# Side-chain changes in a minibinder against a Sulfurovum RCK protein

The starting design is a 93-residue helical minibinder set against the RCK N-terminal domain-containing protein from Sulfurovum, possibly a single domain of it. All structures and reported effects on binding come from computation, not experiment.

Target sequence: MLLFGHPLIQTEQWFRVDLLSSIDLTPPNCTIVLADIEKYADIAKHCKENSVSFACEVSSIKQAVIANALNADYILCRDKRQAVEIQKVANEYLWSAKVISIIDDENDIESIAKLGIDGAVINSHIKSCLSQ

Starting binder sequence: DEAFVERLRDVARKPKNALQGERLLDRVVRRHSPETRRELLELLLESFPRRAEEYRFEPGEAPPRHARKYRAEYSRFVRLARRAARELRALEQ

Here is the predicted structure of the unmutated complex.
């Protein structure tokens, strides 16, 4: 299981971006976070073309399918039940994208691991690009 | 049915990344006839080393910003190739 945002585990920084030009303000080797894959598909395409790691927050299987088709590195889901359903689809169709559950803190790690989801990110790890 | 197995062959010939290859290996162990399992494992045993080589770079020539990602993916494909070989040997038992 992948884990992002835990203080004992060094991982790359994750920055939420809503403008293409904001990518230039992010550090190298970070992951770009898109709040809505359908709205920010142009940013997703730019990330893929330029080998920039990116994640997409989704709230449905439809959005998860689109995110994987656009070559997202990570598919983020807040709802555990939805994340389980998305993970089943990812396994069945052999997705290259990693399914990541957004969690509040480390107390949720065990439950995410027991559900067989690819990974988890602690919500505070996702920073706004506008706030340093 | 047969279209789905052909899709599995396509993934086996050229996995997009190590995770996709691992998902296929996990499926192969559990779901298919011995003939289909053997075929898919033979394809993976060929493709995993080839995919690993696409992530190999010479010291001092790889772009610094991607080098860690390349080394990790190389290692994952090498381990998957070893796993595919073990699973194929298990079928012959």
């Amino acid at each position: 299981m992948l884990l992002f945002g835990h203080p004992l585990i060094q991982t790359e920084q994750w920055f939420r971006v809503d403008l293409l030009s904001s990518i230039d303000l992010t550090p190298p080797n970070c992951t770009i976070v898109l709040a809505d894959i359908e709205k920010y598909a142009d940013i997703a395409k730019h990330c893929k073309e330029n080998s920039v790691s990116f994640a997409c927050e989704v709230s449905s299987i439809k959005q998860a399918v689109i995110a994987n088709a656009l070559n997202a590195d990570y598919i983020l889901c807040r709802d555990k039940r939805q994340a389980v359903e998305i993970q089943k689809v990812a396994n069945e169709y052999l997705w290259s994208a990693k399914v990541i559950s957004i969690i509040d803190d480390e107390n949720d790690i065990e439950s995410i691991a027991k559900l067989g989801i690819d990974g988890a990110v602690i919500n505070s790890h996702i920073k706004s690009c506008l706030s340093q | 049915d047969e279209a789905f197995v052909e899709r599995l062959r396509d993934v086996a010939r050229k996995p997009k990344n190590a995770l996709q290859g691992e998902r296929l290996l996990d499926r192969v162990v559990r779901r298919h006839s011995p003939e289909t399992r053997r075929e898919l494992l033979e394809l993976l045993l060929e493709s995993f080393p080839r995919r690993a080589e696409e992530y190999r770079f010479e010291p001092g020539e790889a772009p610094p910003r991607h080098a860690r990602k390349y080394r990790a993916e190389y290692s994952r494909f090498v381990r998957l190739a070893r796993r595919a070989a073990r699973e194929l040997r298990a079928l012959e038992q």

The binder's first two helices and their connecting loop lie along target residues A90 to K98. Binder V11, Q20, R23 and L24 gather around target L94, while binder R27 and R31 form salt bridges with target E92. Farther along the binder, H66 rests against target S51.

## 1. N17D

Binder N17, in the connecting loop, lies against target S96 and hydrogen-bonds to its backbone. The predicted effect of N17D on binding is strongly negative, and the change is dropped. The variant has no reliable bound position. Aspartate is similar in size but charged and unable to donate a hydrogen bond, which may make it a poor partner for this backbone.

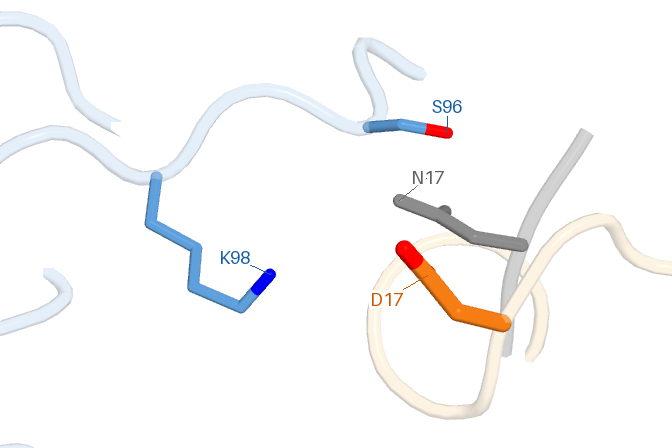
N17D beside target S96 and K98, with the old side chain gray, the new one orange and target residues blue. Only one of the repeated predictions is pictured each time, with dashes for its possible hydrogen bonds; only those that persist from model to model count as bonds in the text.

## 2. K16A+N17G+R31M

Binder K16 and N17 both touch target S96, and binder R31 pairs with target E92. The computed call on K16A+N17G+R31M is much worse, so the starting design stays. No dependable complex emerges. Losing the N17 amide may matter again, but the lost salt bridge or a more flexible loop could also contribute.

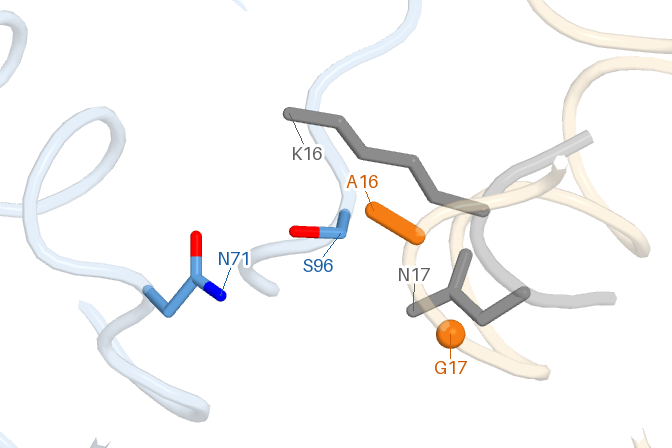
K16A and N17G near target N71 and S96.

## 3. R7Q

Binder R7, in helix 1, rests on target Y93 and hydrogen-bonds to its backbone. Provided R7Q is present, the binder's grip is expected to stay about the same, and the change is not adopted. Glutamine makes no lasting target contact, suggesting that the Y93 interaction adds little in this design.

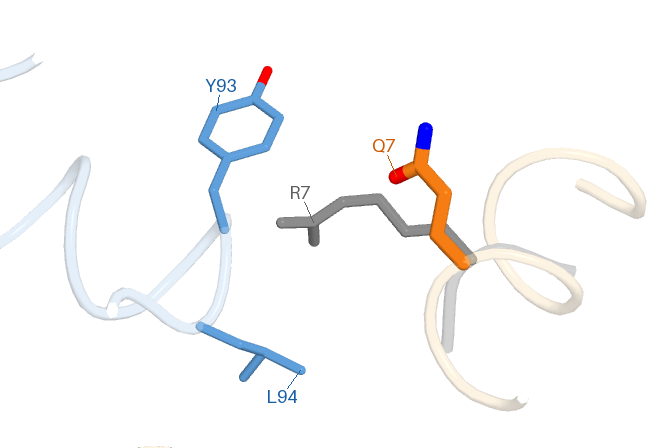
R7Q near target Y93 and L94.

## 4. L8I+Q20I+R23A

Binder L8 grazes target L94, and binder Q20 touches target L94 and S96, hydrogen-bonding to the L94 backbone. Binder R23 contacts target A90 and L94, hydrogen-bonds to N91 and the W95 and A97 backbones, and forms a salt bridge with D118.

The predicted consequence of L8I+Q20I+R23A is greatly weakened binding, and the variant is discarded. Its placement is uncertain. The nonpolar replacements at 20 and 23 cannot make those polar bonds, a likely cause, although no single change is isolated.

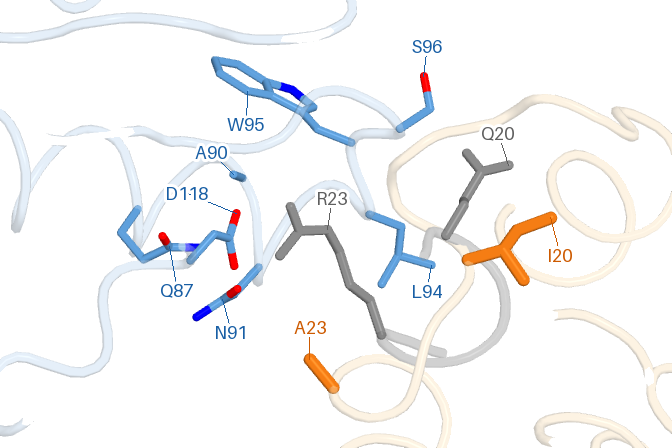
R23A and Q20I laid onto the earlier design's pose, near target Q87, A90, N91, L94, W95, S96 and D118.

## 5. L19M

Binder L19, in helix 2, leans on target K98. Under the L19M variant, interaction with the target is predicted to be strongly favoured, making it the best design so far.

Methionine touches target S96 as well as K98. Elsewhere, binder R65 gains a hydrogen bond to the target T26 backbone, and binder R68 meets target E12 and bonds to N29 through its own backbone. Replacing branched leucine may let the whole binder settle better and engage this second patch.

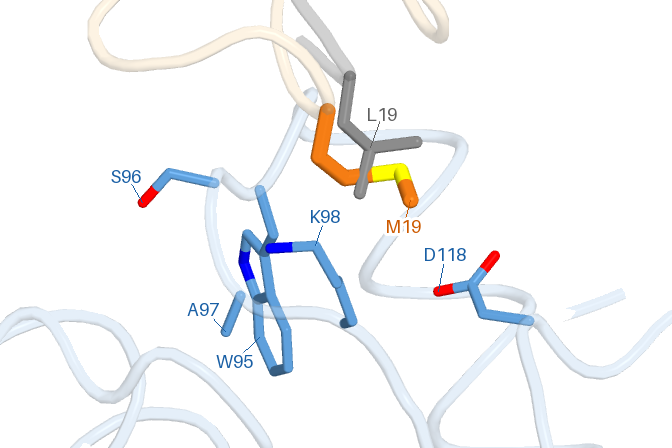
L19M near target W95, S96, A97, K98 and D118.

## 6. R7W+L24R+R68E

Binder R7 bonds to the target Y93 backbone, binder L24 covers target L94, and binder R68 contacts target E12 and N29. The modelled effect of R7W+L24R+R68E on binding is strongly negative, so the L19M design stays.

The variant cannot be placed with confidence. Possible causes include a charge beside hydrophobic target L94, repulsion between the new glutamate and target E12, and tryptophan's bulk.

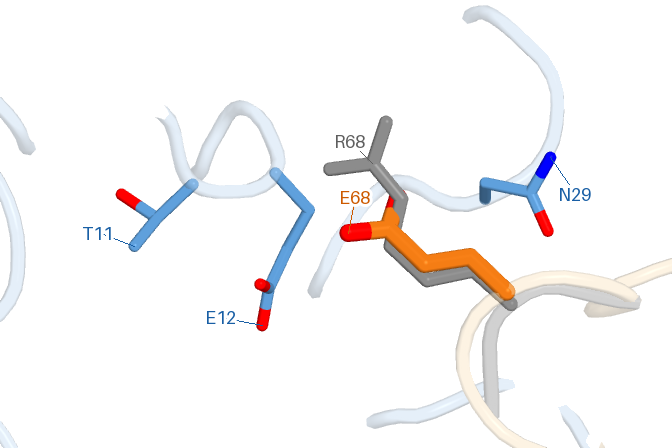
R68E laid onto the earlier design's pose, near target T11, E12 and N29.

## 7. R23Q

Binder R23, in helix 2, links target N91, the W95 and A97 backbones, and D118. The predicted call on R23Q is far worse, and arginine is retained. This change alone leaves no trustworthy bound arrangement. Glutamine is shorter and neutral, so it probably cannot span these partners, and it cannot replace the salt bridge.

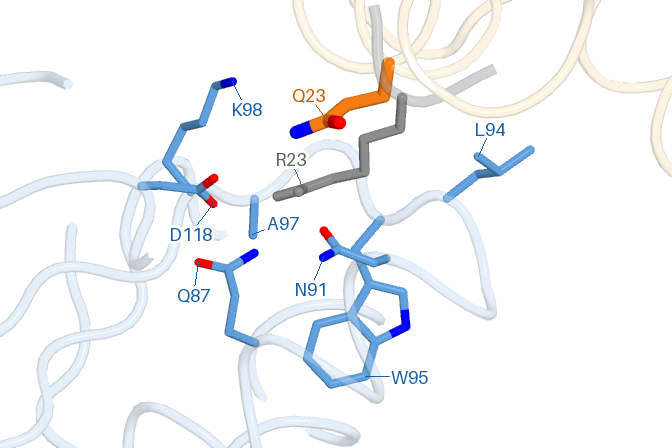
R23Q near target Q87, N91, L94, W95, A97, K98 and D118.

## 8. M19S+L88A

Binder M19 touches target S96 and K98, while binder L88, in helix 4, has no persistent target contact. With M19S+L88A present, the binder's hold is expected to be roughly unchanged, and neither change is adopted here.

Serine keeps only the K98 contact. Binder E22 gains a salt bridge with target K98, and binder K69 and Y70 engage target S53 and S51, respectively. A backbone bond between binder R65 and target N29 disappears. These gains and losses may cancel.

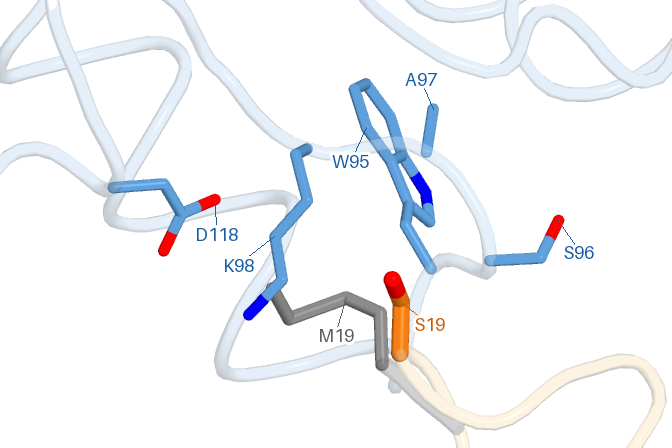
M19S near target W95, S96, A97, K98 and D118.

## 9. D10A+M19S+R27A

Binder D10 makes no regular target contact, binder M19 touches target S96 and K98, and binder R27 forms a salt bridge and a hydrogen bond with target E92. The computed consequence of D10A+M19S+R27A is strengthened binding, and all three changes enter the best design so far.

Binder A10 stays clear of the target, S19 touches target K98, and A27 skims target L94. Binder F4 now meets target E92 and L94, and binder R7 bonds to the E92 backbone. Binder Q20 and L24 stop packing against L94, and the R31 salt bridge is lost. Helix 1 appears to take over from helix 2 here, though no one change can be credited.

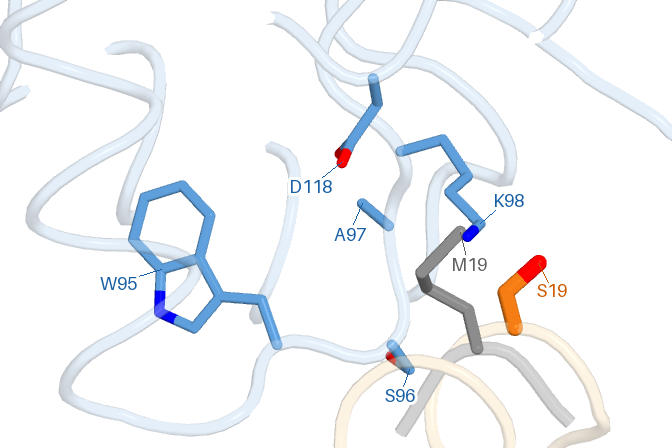
M19S with target W95, S96, A97, K98 and D118.

## 10. R65W

Binder R65, in a loop, rests on target P28 and hydrogen-bonds to the T26 backbone. Under R65W, the modelled interaction is disfavoured, and the change is dropped.

Tryptophan keeps the P28 contact but loses the hydrogen bond, plausibly because it lacks arginine's flexible reach. The recently gained contacts of binder F4 and R7 also vanish, and renewed packing by binder Q20, R23 and L24 apparently does not compensate.

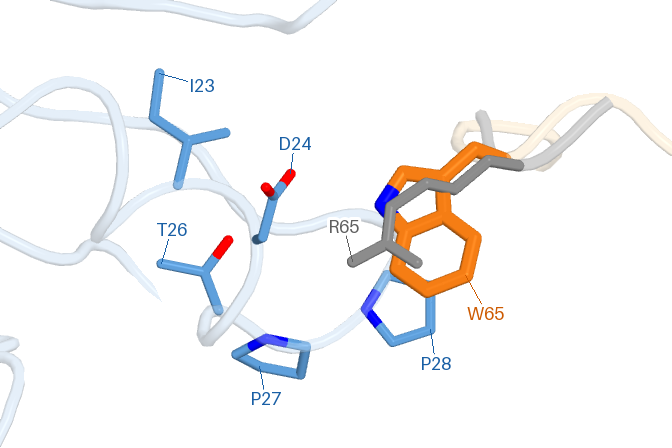
R65W near target I23, D24, T26, P27 and P28.

## 11. K16E+R68Q

Binder K16 touches target S96, while binder R68 lies against target N29 and bonds to it through its own backbone. The predicted effect of K16E+R68Q on binding is about neutral, so neither is kept.

Glutamate adds a hydrogen bond to S96, while glutamine still touches N29 but loses the backbone bond. The two effects may offset each other, and neither positive charge seems essential.

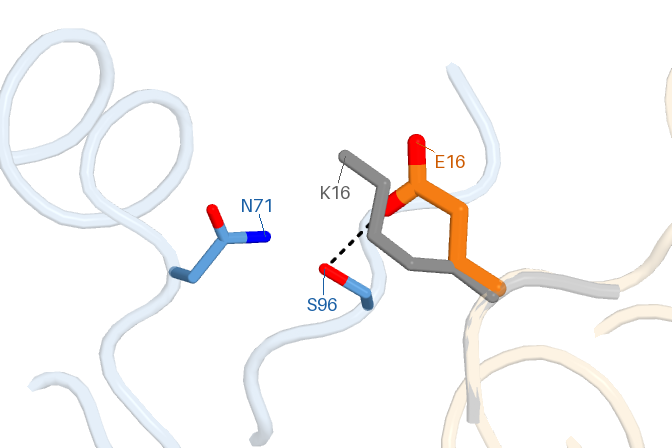
K16E near target N71 and S96.

## 12. S19G

Binder S19 sits against target K98. The computed call on S19G is much worse, and serine stays. Glycine trades that packing for a hydrogen bond from its backbone to K98, which hardly explains so large a decline. Unlike leucine, methionine and serine, it has no side chain, and its flexibility may destabilize helix 2.

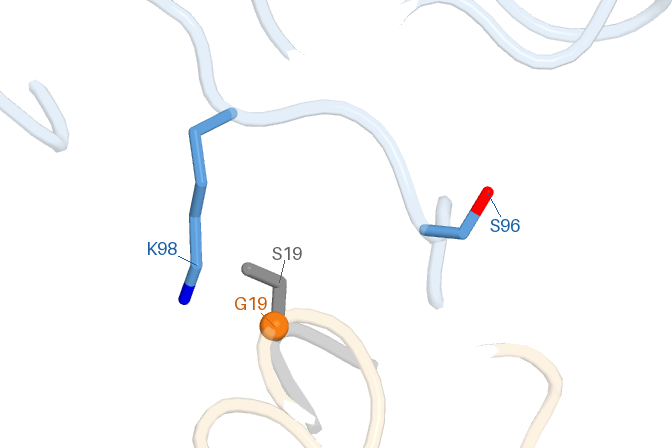
S19G near target S96 and K98.

## 13. F4Y+R23F

Binder F4 contacts target E92 and L94. Binder R23 maintains its hydrogen bonds and its salt bridge to target D118, despite the nearby positive charge of target K98. With F4Y+R23F present, the binder's hold is predicted to loosen sharply, and both are discarded.

No credible bound position remains. Phenylalanine can make none of arginine's polar bonds, and in light of R23Q this is the likelier cause. The effect of F4Y is unresolved.

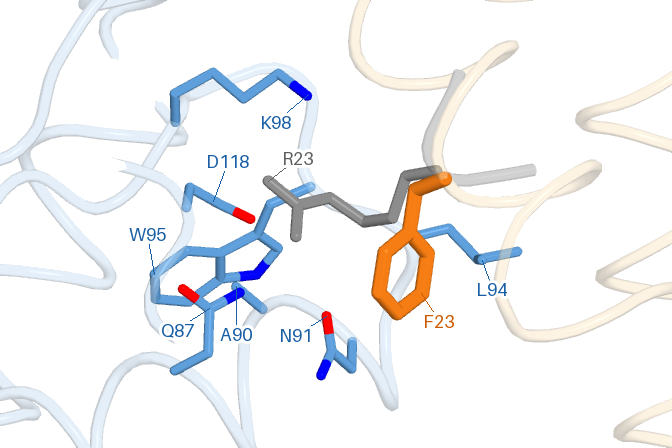
R23F laid onto the earlier design's pose, near target Q87, A90, N91, L94, W95, K98 and D118.

## 14. L8Y+R65Y

Binder L8 now packs against target L94, and binder R65 engages target T26 and P28. The expected consequence of L8Y+R65Y is weakened binding, so the best design so far is unchanged.

The tyrosines keep the L94 and P28 contacts, but the T26 hydrogen bond disappears. Binder F4 leaves target L94 and binder Y70 leaves target S51, while binder Q20 and L24 return to L94 and R68 to target E12. The resemblance to R65W suggests a cost at position 65, though L8Y may contribute.

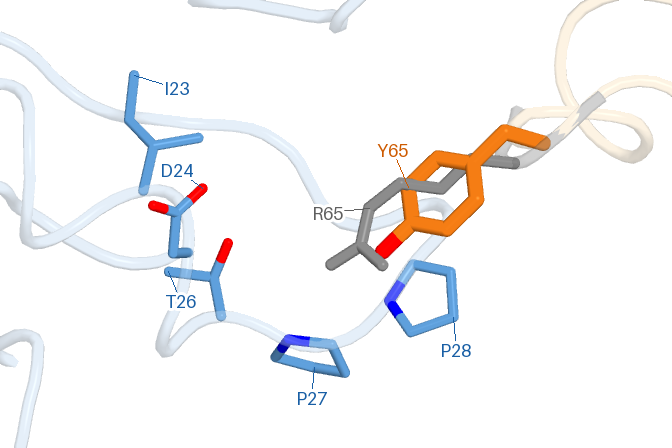
R65Y near target I23, D24, T26, P27 and P28.

## 15. L8A+Q20L

Binder L8 contacts target L94, while binder Q20 bonds to the L94 backbone and lies against target W95 and S96. Under L8A+Q20L, interaction is predicted to be heavily disfavoured, and the pair is dropped.

The bound arrangement becomes uncertain. Alanine offers less hydrophobic surface and leucine cannot replace glutamine's hydrogen bond, so either or both could be responsible.

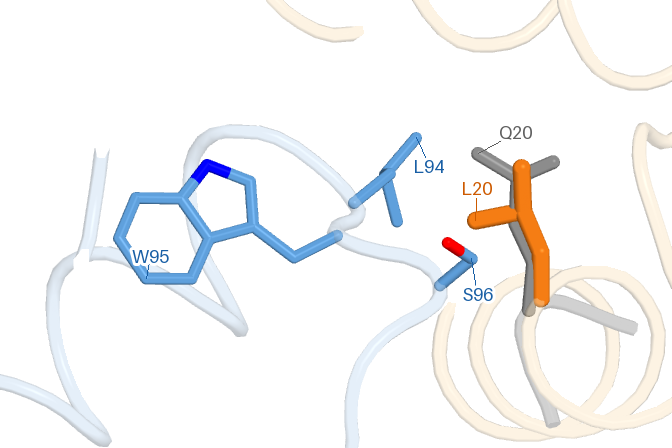
Q20L near target L94, W95 and S96.

## 16. L8M+Y70P

Binder L8 touches target L94, and binder Y70, early in helix 4, contacts and hydrogen-bonds to target S51. The predicted effect of L8M+Y70P on binding is positive, and both changes are kept.

Methionine preserves the L94 contact, while proline has no stable contact with the target. Binder H66 moves from target S51 to P28 and bonds to the N29 backbone, and binder R68 regains target E12. Proline may reshape the start of helix 4 to suit this patch, but its effect cannot be separated from methionine's.

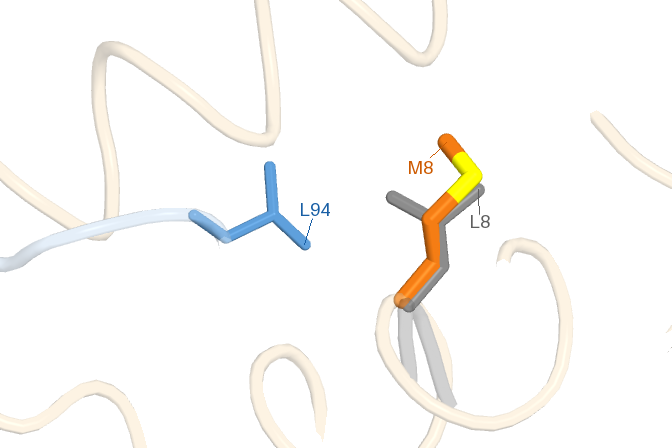
L8M beside target L94.

## The final design and what the target favours

The best design overall comes from variant 16 and differs from the start by L8M+D10A+L19S+R27A+Y70P. Its predicted binding is far better, and its interface is modelled with confidence.

Final binder sequence: DEAFVERMRAVARKPKNASQGERLLDAVVRRHSPETRRELLELLLESFPRRAEEYRFEPGEAPPRHARKPRAEYSRFVRLARRAARELRALEQ

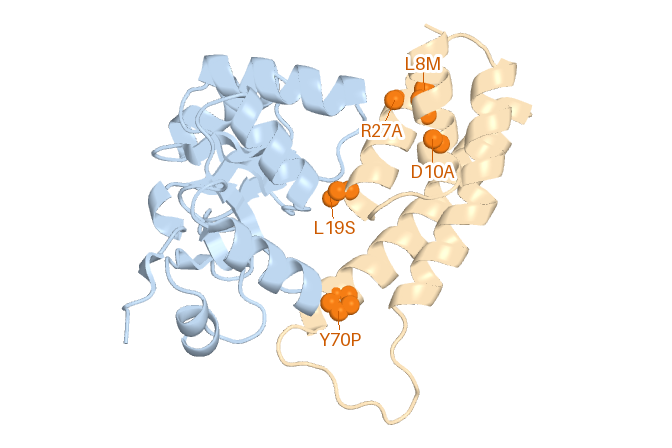
The final complex, with the target pale blue, the binder pale orange and side chains that differ from the start as orange spheres.

The predictions favour a binder that pairs polar side chains with the target backbone from L94 to A97. The clearest preferences are binder R23, which also reaches target N91 and D118, and binder N17 at target S96. Binder Q20 appears to belong with them, although it is never changed alone. Hydrophobic binder F4, M8 and V11 cover target L94, and binder E22 pairs with target K98.

At the second patch, the predictions favour arginine at binder position 65, bonding to the target T26 backbone. Binder H66, A67 and R68 engage target N29, while binder R68 and K69 form salt bridges with target E12 and D73, respectively. The starting salt bridges from binder R27 and R31 to target E92 appear dispensable.

On the binder, the predictions argue against replacing R23, or placing aspartate at 17, glycine at 19 or an aromatic ring at 65. Less certainly, they disfavour nonpolar side chains at 20.